# Recognition of a Sphingobacterium DUF1508 protein by a nanobody

The target is a DUF1508 domain-containing protein from Sphingobacterium: MGIFEITLTKYGEYQFQLIADNGQVILNSECYITKENCLNSIASIRRNAKDDTKIKCRAISGKLYFELTGDNGQIVGSGLKYESLASLINAIEFVRSFSETALINDRTL

The starting binder is a nanobody (VHH): QVQLVESGGGLVQAGGSLRLSCAASGSLFNILYMGWYRQAPGKQRELVAAILGTGILVYADSVKGRFTLSRDNAKNTVYLQMNSLKPEDTAVYYCNVKVRGEYWGQGTQVTVSS

Predicted structure:
Amino acid sequence: MGIFEITLTKYGEYQFQLIADNGQVILNSECYITKENCLNSIASIRRNAKDDTKIKCRAISGKLYFELTGDNGQIVGSGLKYESLASLINAIEFVRSFSETALINDRTL
Amino acid sequence: QVQLVESGGGLVQAGGSLRLSCAASGSLFNILYMGWYRQAPGKQRELVAAILGTGILVYADSVKGRFTLSRDNAKNTVYLQMNSLKPEDTAVYYCNVKVRGEYWGQGTQVTVSS
Repeated sequence: MGIFEITLTKYGEYQFQLIADNGQVILNSECYITKENCLNSIASIRRNAKDDTKIKCRAISGKLYFELTGDNGQIVGSGLKYESLASLINAIEFVRSFSETALINDRTL
Repeated sequence: QVQLVESGGGLVQAGGSLRLSCAASGSLFNILYMGWYRQAPGKQRELVAAILGTGILVYADSVKGRFTLSRDNAKNTVYLQMNSLKPEDTAVYYCNVKVRGEYWGQGTQVTVSS
């Protein structure tokens, strides 16, 4: 089970994280001036979570990364820095398995 | 319980090409990933390219655009096509397969001369 958690930055911008049941952060978002754009990116992730063409993986300086893209190729979420393929795969599988049904915890209210 | 057979290394001039292959056999149910790491003298082993069980490809930035990883599922074999080779690609290249356990080949030397 996963939760999209929306927060405000110290500059008043909206951001979200996808968080697993154990509290592990799986995705970080960009920052958004409006809550509407933040929510639209969550919706994009829910629609596209199982579309492997929207997942881009890289290995940079021995660390592994992935990004999710939306329909226009924009980045809508980024994973963390992973030390192994196994941990990268686990994070990608979490996104694929739980993003569509993840609830929203809006902490800006 | 998984055996790996690597081939295709060798000596090549800069700008040239090599194709590595790694044939896997044994208990290969639910492959998580297959791919290649490399280790140059005095450096840590680094990922070159991998294909995940879903088909997603991962490339090191240093090889993206020059190297292509592919898989023949019928033969459980991955191929690394290495084009536009540079002296900094010189390393021992190791095949790596993860199912439940993790398995490594013995390594194949790739040397790129200037």

The site combines a helical surface, including target Asp52, Leu85, Leu88 and Ile89, with strand residues from Ile55 to Ile60. Binder Tyr33, Leu47, Ala50 and Leu52 gather around target Leu85 and Ile89, while binder residues 56 to 61 run alongside the strand. Numbering is sequential along each chain and follows no antibody scheme.

All structures and outcomes here are computed, with no experimental measurement of binding. Each candidate carries mutations in the binder and is compared with the baseline, the best design up to that point.

## Tyr33Lys and Leu52Lys

Placing lysines at positions 33 and 52 is predicted to impair binding severely. In the baseline, CDR1 Tyr33 rests on target Leu85 and Ile89, and CDR2 Leu52 also meets Ile89. The candidate has no reliable pose, plausibly because this hydrocarbon surface cannot compensate for burying charges.

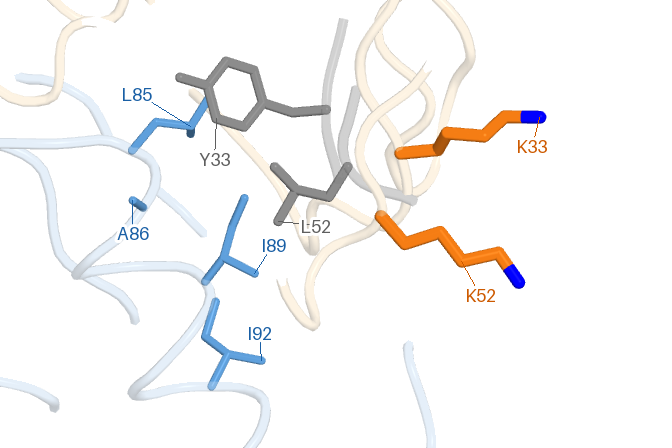
Binder Tyr33Lys and Leu52Lys near target Leu85 and Ile89, with old side chains gray, new ones orange and target residues blue. Dashes in these pictures mark polar contacts in a single prediction; the text goes by what most predictions agree on, which may be fewer bonds.

## Leu52Phe and Tyr59Asp

These CDR2 mutations leave predicted affinity essentially unchanged, so the baseline stays. Phe52 reaches target Leu85 and Leu88 as well as Ile89, but binder Tyr33 loses its contact with Ile89, perhaps cancelling the gain. Asp59 preserves the hydrogen bond to target Ala59, which involves only backbone atoms.

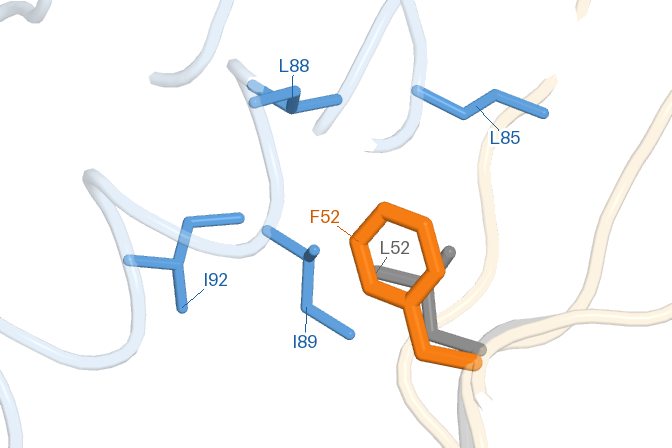
Binder Leu52Phe beside target Leu85, Leu88, Ile89 and Ile92.

## Leu32Phe and Leu57Tyr

Exchanging these leucines for aromatic residues gives a poorer predicted binder. Leu32 only grazes target Ile89, as Leu57 does target Cys57. The candidate cannot be placed with confidence, and such marginal contacts do not explain why.

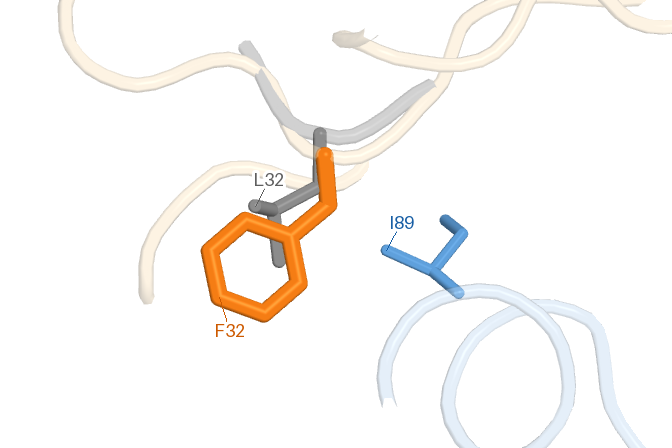
Binder Leu32Phe beside target Ile89.

## Ile56Thr and Val58Ile

Predicted affinity decreases with this CDR2 pair. Ile56 normally lies against target Asp52 and Ile55, and Val58 against target Cys57 and Arg58. Threonine offers less nonpolar surface and isoleucine may crowd the strand, but without a dependable pose neither explanation can be checked.

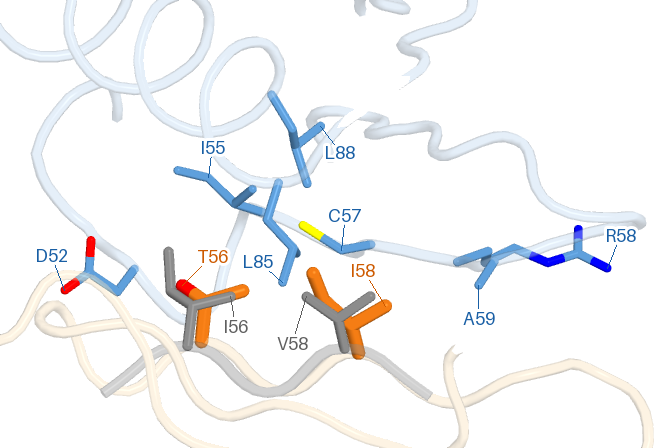
Binder Ile56Thr and Val58Ile with target Asp52, Ile55, Cys57 and Arg58.

## Leu32Trp and Gly101Glu

Together, these mutations are expected to enhance affinity, and both enter the baseline. Where leucine merely brushes target Ile89, the broad indole of Trp32 covers Ala86, Ile89 and Asn90. CDR3 position 101 makes no sustained target contact before or after. The added packing is a possible cause, although a contribution from Glu101 cannot be excluded.

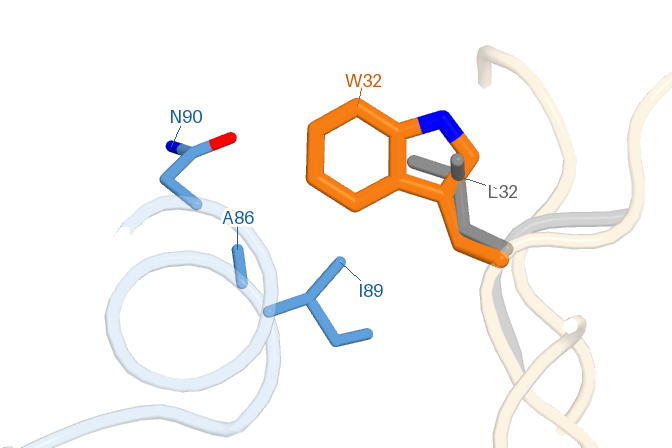
Binder Leu32Trp beside target Ala86, Ile89 and Asn90.

## Leu57Phe and Lys98Arg

This pair is expected to reduce affinity and is not retained. With either side chain, position 57 skims target Cys57 and position 98 skims target Ala86. The larger residues gain no packing, and the contacts leave the loss unexplained.

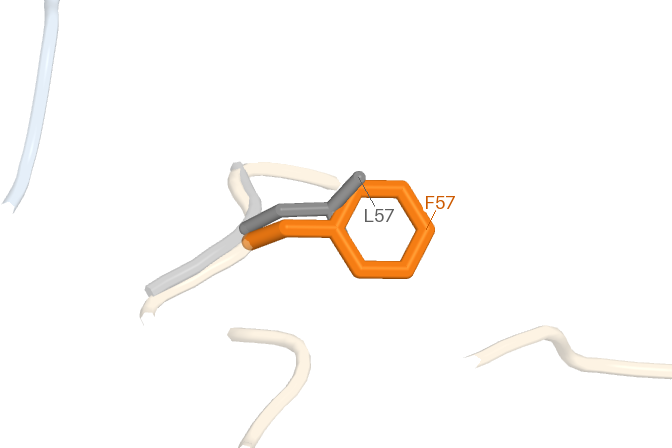
Binder Leu57Phe, with no target residue near enough to be drawn.

## Trp32Leu and Met34Glu

Predicted binding is about the same after these CDR1 mutations, and the baseline keeps Trp32 and Met34. Leu32 holds on to target Ile89 but gives up Ala86 and Asn90, while neither residue at position 34 engages the target steadily. The wider reach of tryptophan therefore appears dispensable.

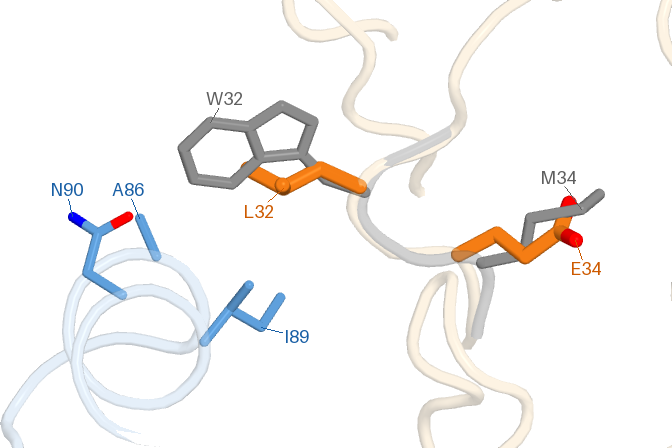
Binder Trp32Leu and Met34Glu with target Ala86, Ile89 and Asn90.

## Tyr33Arg and Ala50Gly

With Arg33 and Gly50, predicted affinity decreases sharply. Baseline Tyr33 and Ala50 both lean on target Leu85, with the tyrosine also covering Ile89, whereas the candidate finds no convincing pose. Adding a charge and removing a methyl group could each weaken this nonpolar cluster.

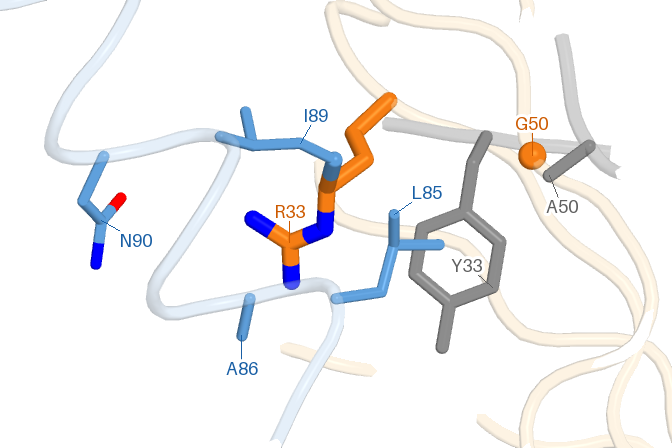
Binder Tyr33Arg and Ala50Gly near target Leu85 and Ile89.

## Tyr33Met and Thr54Asn

The candidate with Met33 and Asn54 is a much poorer predicted binder. Its placement is uncertain, leaving only the old contacts as a guide: Tyr33 on target Leu85 and Ile89, and Thr54 lightly against target Asp52 and Arg96. Flexible methionine may substitute badly for a flat ring despite being hydrophobic, though Asn54 could share responsibility.

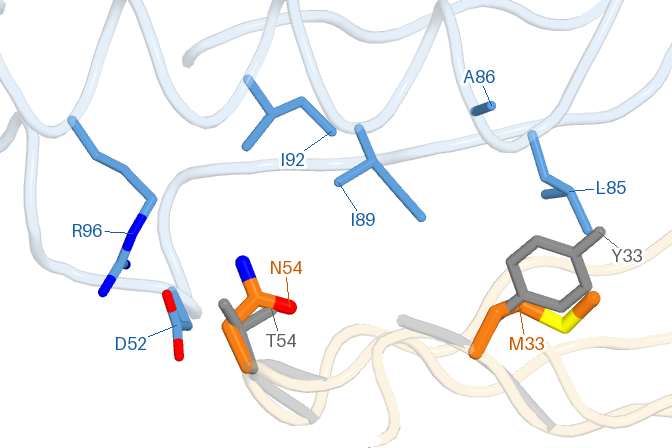
Binder Tyr33Met and Thr54Asn, superimposed on the baseline pose, with target Asp52, Leu85, Ile89 and Arg96.

## Trp32Leu and Tyr33His

This combination has little effect on predicted affinity, and the baseline stands. Leu32 retains only a glancing contact with target Ile89, but His33 lies on Leu85 and Ile89 as tyrosine does. A smaller aromatic ring with polar atoms can apparently serve the same role.

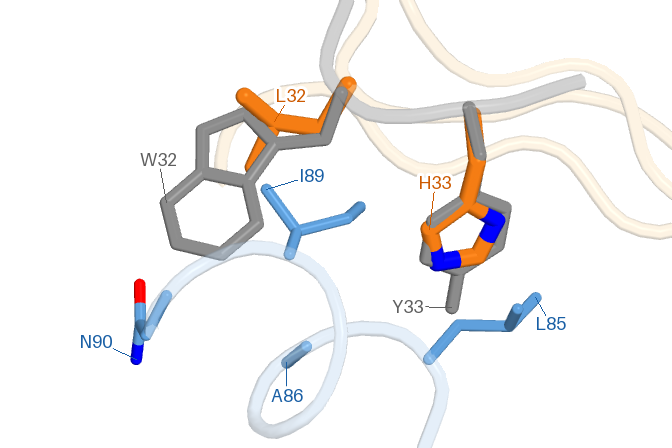
Binder Trp32Leu and Tyr33His beside target Leu85, Ala86, Ile89 and Asn90.

## Thr54Ser and Tyr59Pro

Serine at 54 with proline at 59 is predicted to improve binding, and both are carried forward. Ser54 stays in light contact with target Asp52 and no longer reaches Arg96. Pro59 keeps the backbone hydrogen bond to target Ala59; proline lacks an amide hydrogen, but its carbonyl can still accept one.

Next door, binder Val58 gains packing against target Leu85 and Leu88. Proline may restrict the backbone to a shape that seats this valine between strand and helix, although its effect is not separated from that of Ser54.

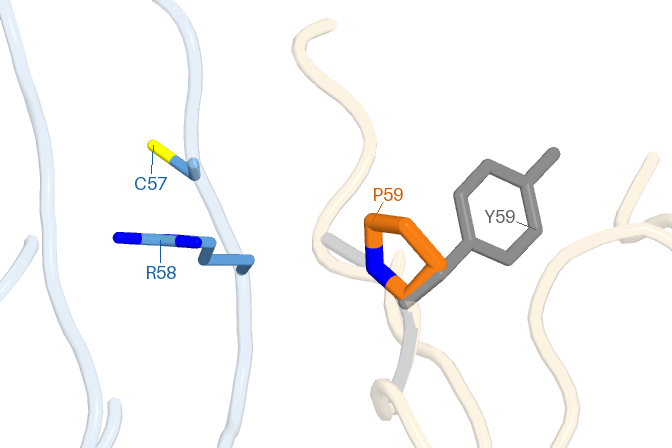
Binder Tyr59Pro beside target Cys57 and Arg58.

## Leu52Val and Leu57Phe

A large decrease in predicted affinity follows these CDR2 mutations. Baseline Leu52 presses on target Ile89 and Leu57 just reaches Cys57, but no trustworthy pose emerges for the candidate. Valine may be too short for a position that accepts leucine or phenylalanine. Phe57 is also suspect, since each candidate with an aromatic residue there fares worse than its baseline.

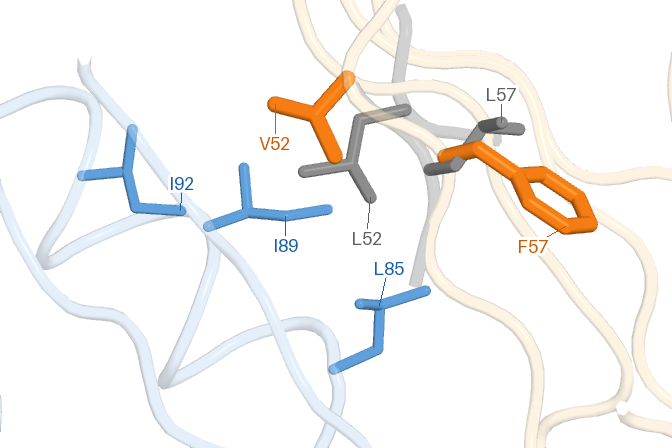
Binder Leu52Val and Leu57Phe with target Leu85, Ile89 and Ile92.

## Trp32Leu and Val99Asp

Predicted affinity increases with Leu32 and Asp99, making this candidate the baseline. Tryptophan's packing on target Ala86 and Ile89 shrinks to a faint leucine contact with Ile89, and CDR3 position 99 has no lasting target contact in either form. The contacts do not account for the gain. Because Trp32Leu appears in two earlier neutral pairs, an indirect effect of Asp99 is plausible but unproven.

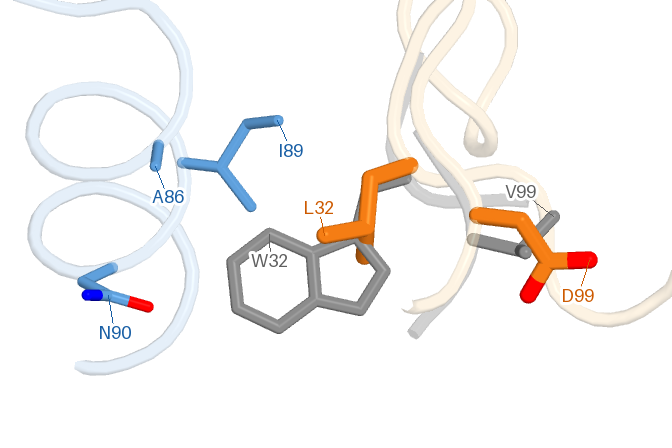
Binder Trp32Leu and Val99Asp with target Ala86, Ile89 and Asn90.

## Tyr33Phe and Ser54Gln

These mutations are expected to reduce affinity greatly. The baseline sets Tyr33 on target Leu85 and Ile89 and Ser54 at the edge of Asp52; the candidate has no well-defined pose. Phenylalanine keeps the ring, so the missing hydroxyl may matter, or the longer glutamine may fit poorly at position 54.

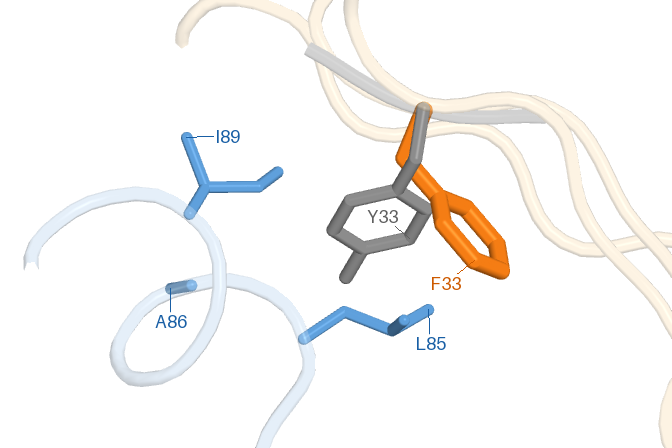
Binder Tyr33Phe, superimposed on the baseline pose, with target Leu85, Ala86 and Ile89.

## Tyr33Thr and Leu52Phe

Combining Thr33 with Phe52 yields a far poorer predicted binder. Both original residues contact target Ile89, with Tyr33 also on Leu85, and their replacements cannot be positioned reliably. Since Phe52 is tolerated in an earlier pair, the likelier cause is threonine, whose short, branched side chain may fail to span the patch.

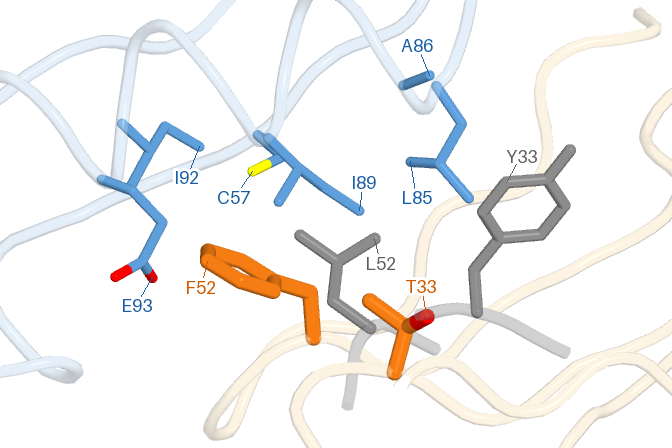
Binder Tyr33Thr and Leu52Phe near target Leu85, Ile89 and Ile92.

## Tyr33Glu and Ile56Val

Glutamate at 33 with valine at 56 is predicted to impair binding strongly. In the baseline, Tyr33 covers target Leu85 and Ile89, while Ile56 meets target Asp52, Ile55 and Cys57. No credible pose remains, possibly because a carboxylate faces the nonpolar helix while the shorter valine loosens the hold on the strand.

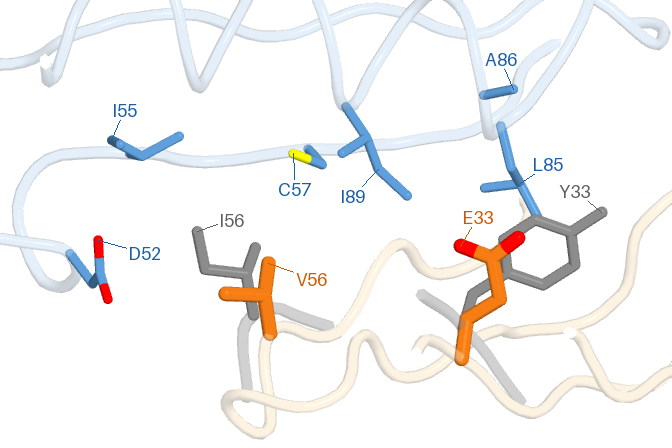
Binder Tyr33Glu and Ile56Val, superimposed on the baseline pose, with target Ile55, Cys57, Leu85 and Ile89.

## Tyr33Gly and Ile56Val

With Gly33 and Val56, predicted affinity decreases, and the baseline is kept. Gly33 scarcely reaches target Leu85 and Ile89, and Val56 has none of isoleucine's steady contacts. The pose shifts: binder Leu32 settles on target Ile89 and Glu93, and binder Tyr37 hydrogen-bonds to the backbone of target Leu85. Meanwhile, binder Leu47 leaves target Leu85, and binder Val58 leaves target Cys57 and Arg58.

The loss is smaller than with Glu33 in the same background, suggesting that a carboxylate here costs more than having no side chain.

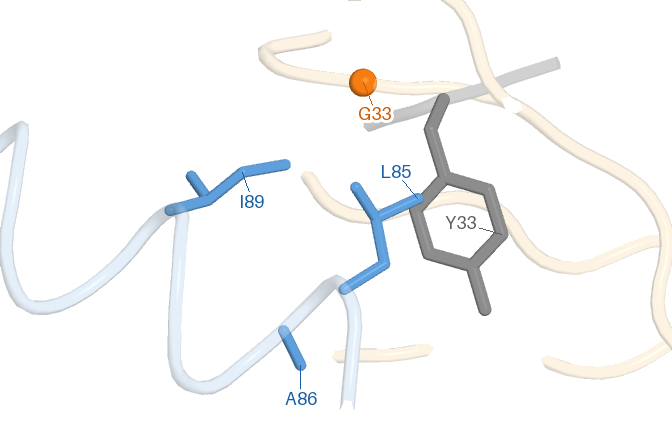
Binder Tyr33Gly beside target Leu85, Ala86 and Ile89.

## The resulting design

The best design overall comes from the Trp32Leu and Val99Asp candidate: QVQLVESGGGLVQAGGSLRLSCAASGSLFNILYMGWYRQAPGKQRELVAAILGSGILVPADSVKGRFTLSRDNAKNTVYLQMNSLKPEDTAVYYCNVKDREEYWGQGTQVTVSS

It differs from the start by Thr54Ser, Tyr59Pro, Val99Asp and Gly101Glu, with position 32 back to leucine. It is a far better predicted binder than the starting nanobody, and its interface is modelled with confidence.

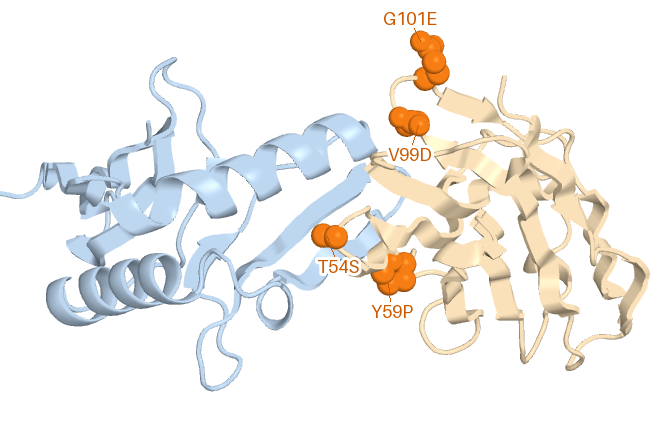
The final complex, with the target pale blue, the binder pale orange and side chains that differ from the start as orange spheres.

## What this target wants from a binder

The predictions favor close, uncharged packing over target Leu85 and Ile89, supplied by binder Tyr33, Leu47, Ala50 and Leu52. Position 33 appears to suit a flat ring with a polar group, either tyrosine or histidine, while position 52 suits a bulky hydrophobe such as leucine or phenylalanine.

Along the strand, they favor the branched nonpolar side chains of binder Ile56 and Val58, the latter also reaching the helix. Binder positions 59 and 61 form backbone hydrogen bonds to target Ala59. Position 59 tolerates varied side chains, with proline favored in combination with Ser54. In the final model, binder Asp61 also rests on target Ile60 and forms a salt bridge with Arg58. Acidic residues at binder positions 99 and 101 accompany gains without steady target contact, and position 32 does not need tryptophan.

The predictions argue against charged or non-aromatic residues at binder position 33 and, more tentatively, against shorter side chains at 52 and 56, amides at 54 and aromatics at 57. Because the mutations come in pairs, these preferences for single positions remain inferences.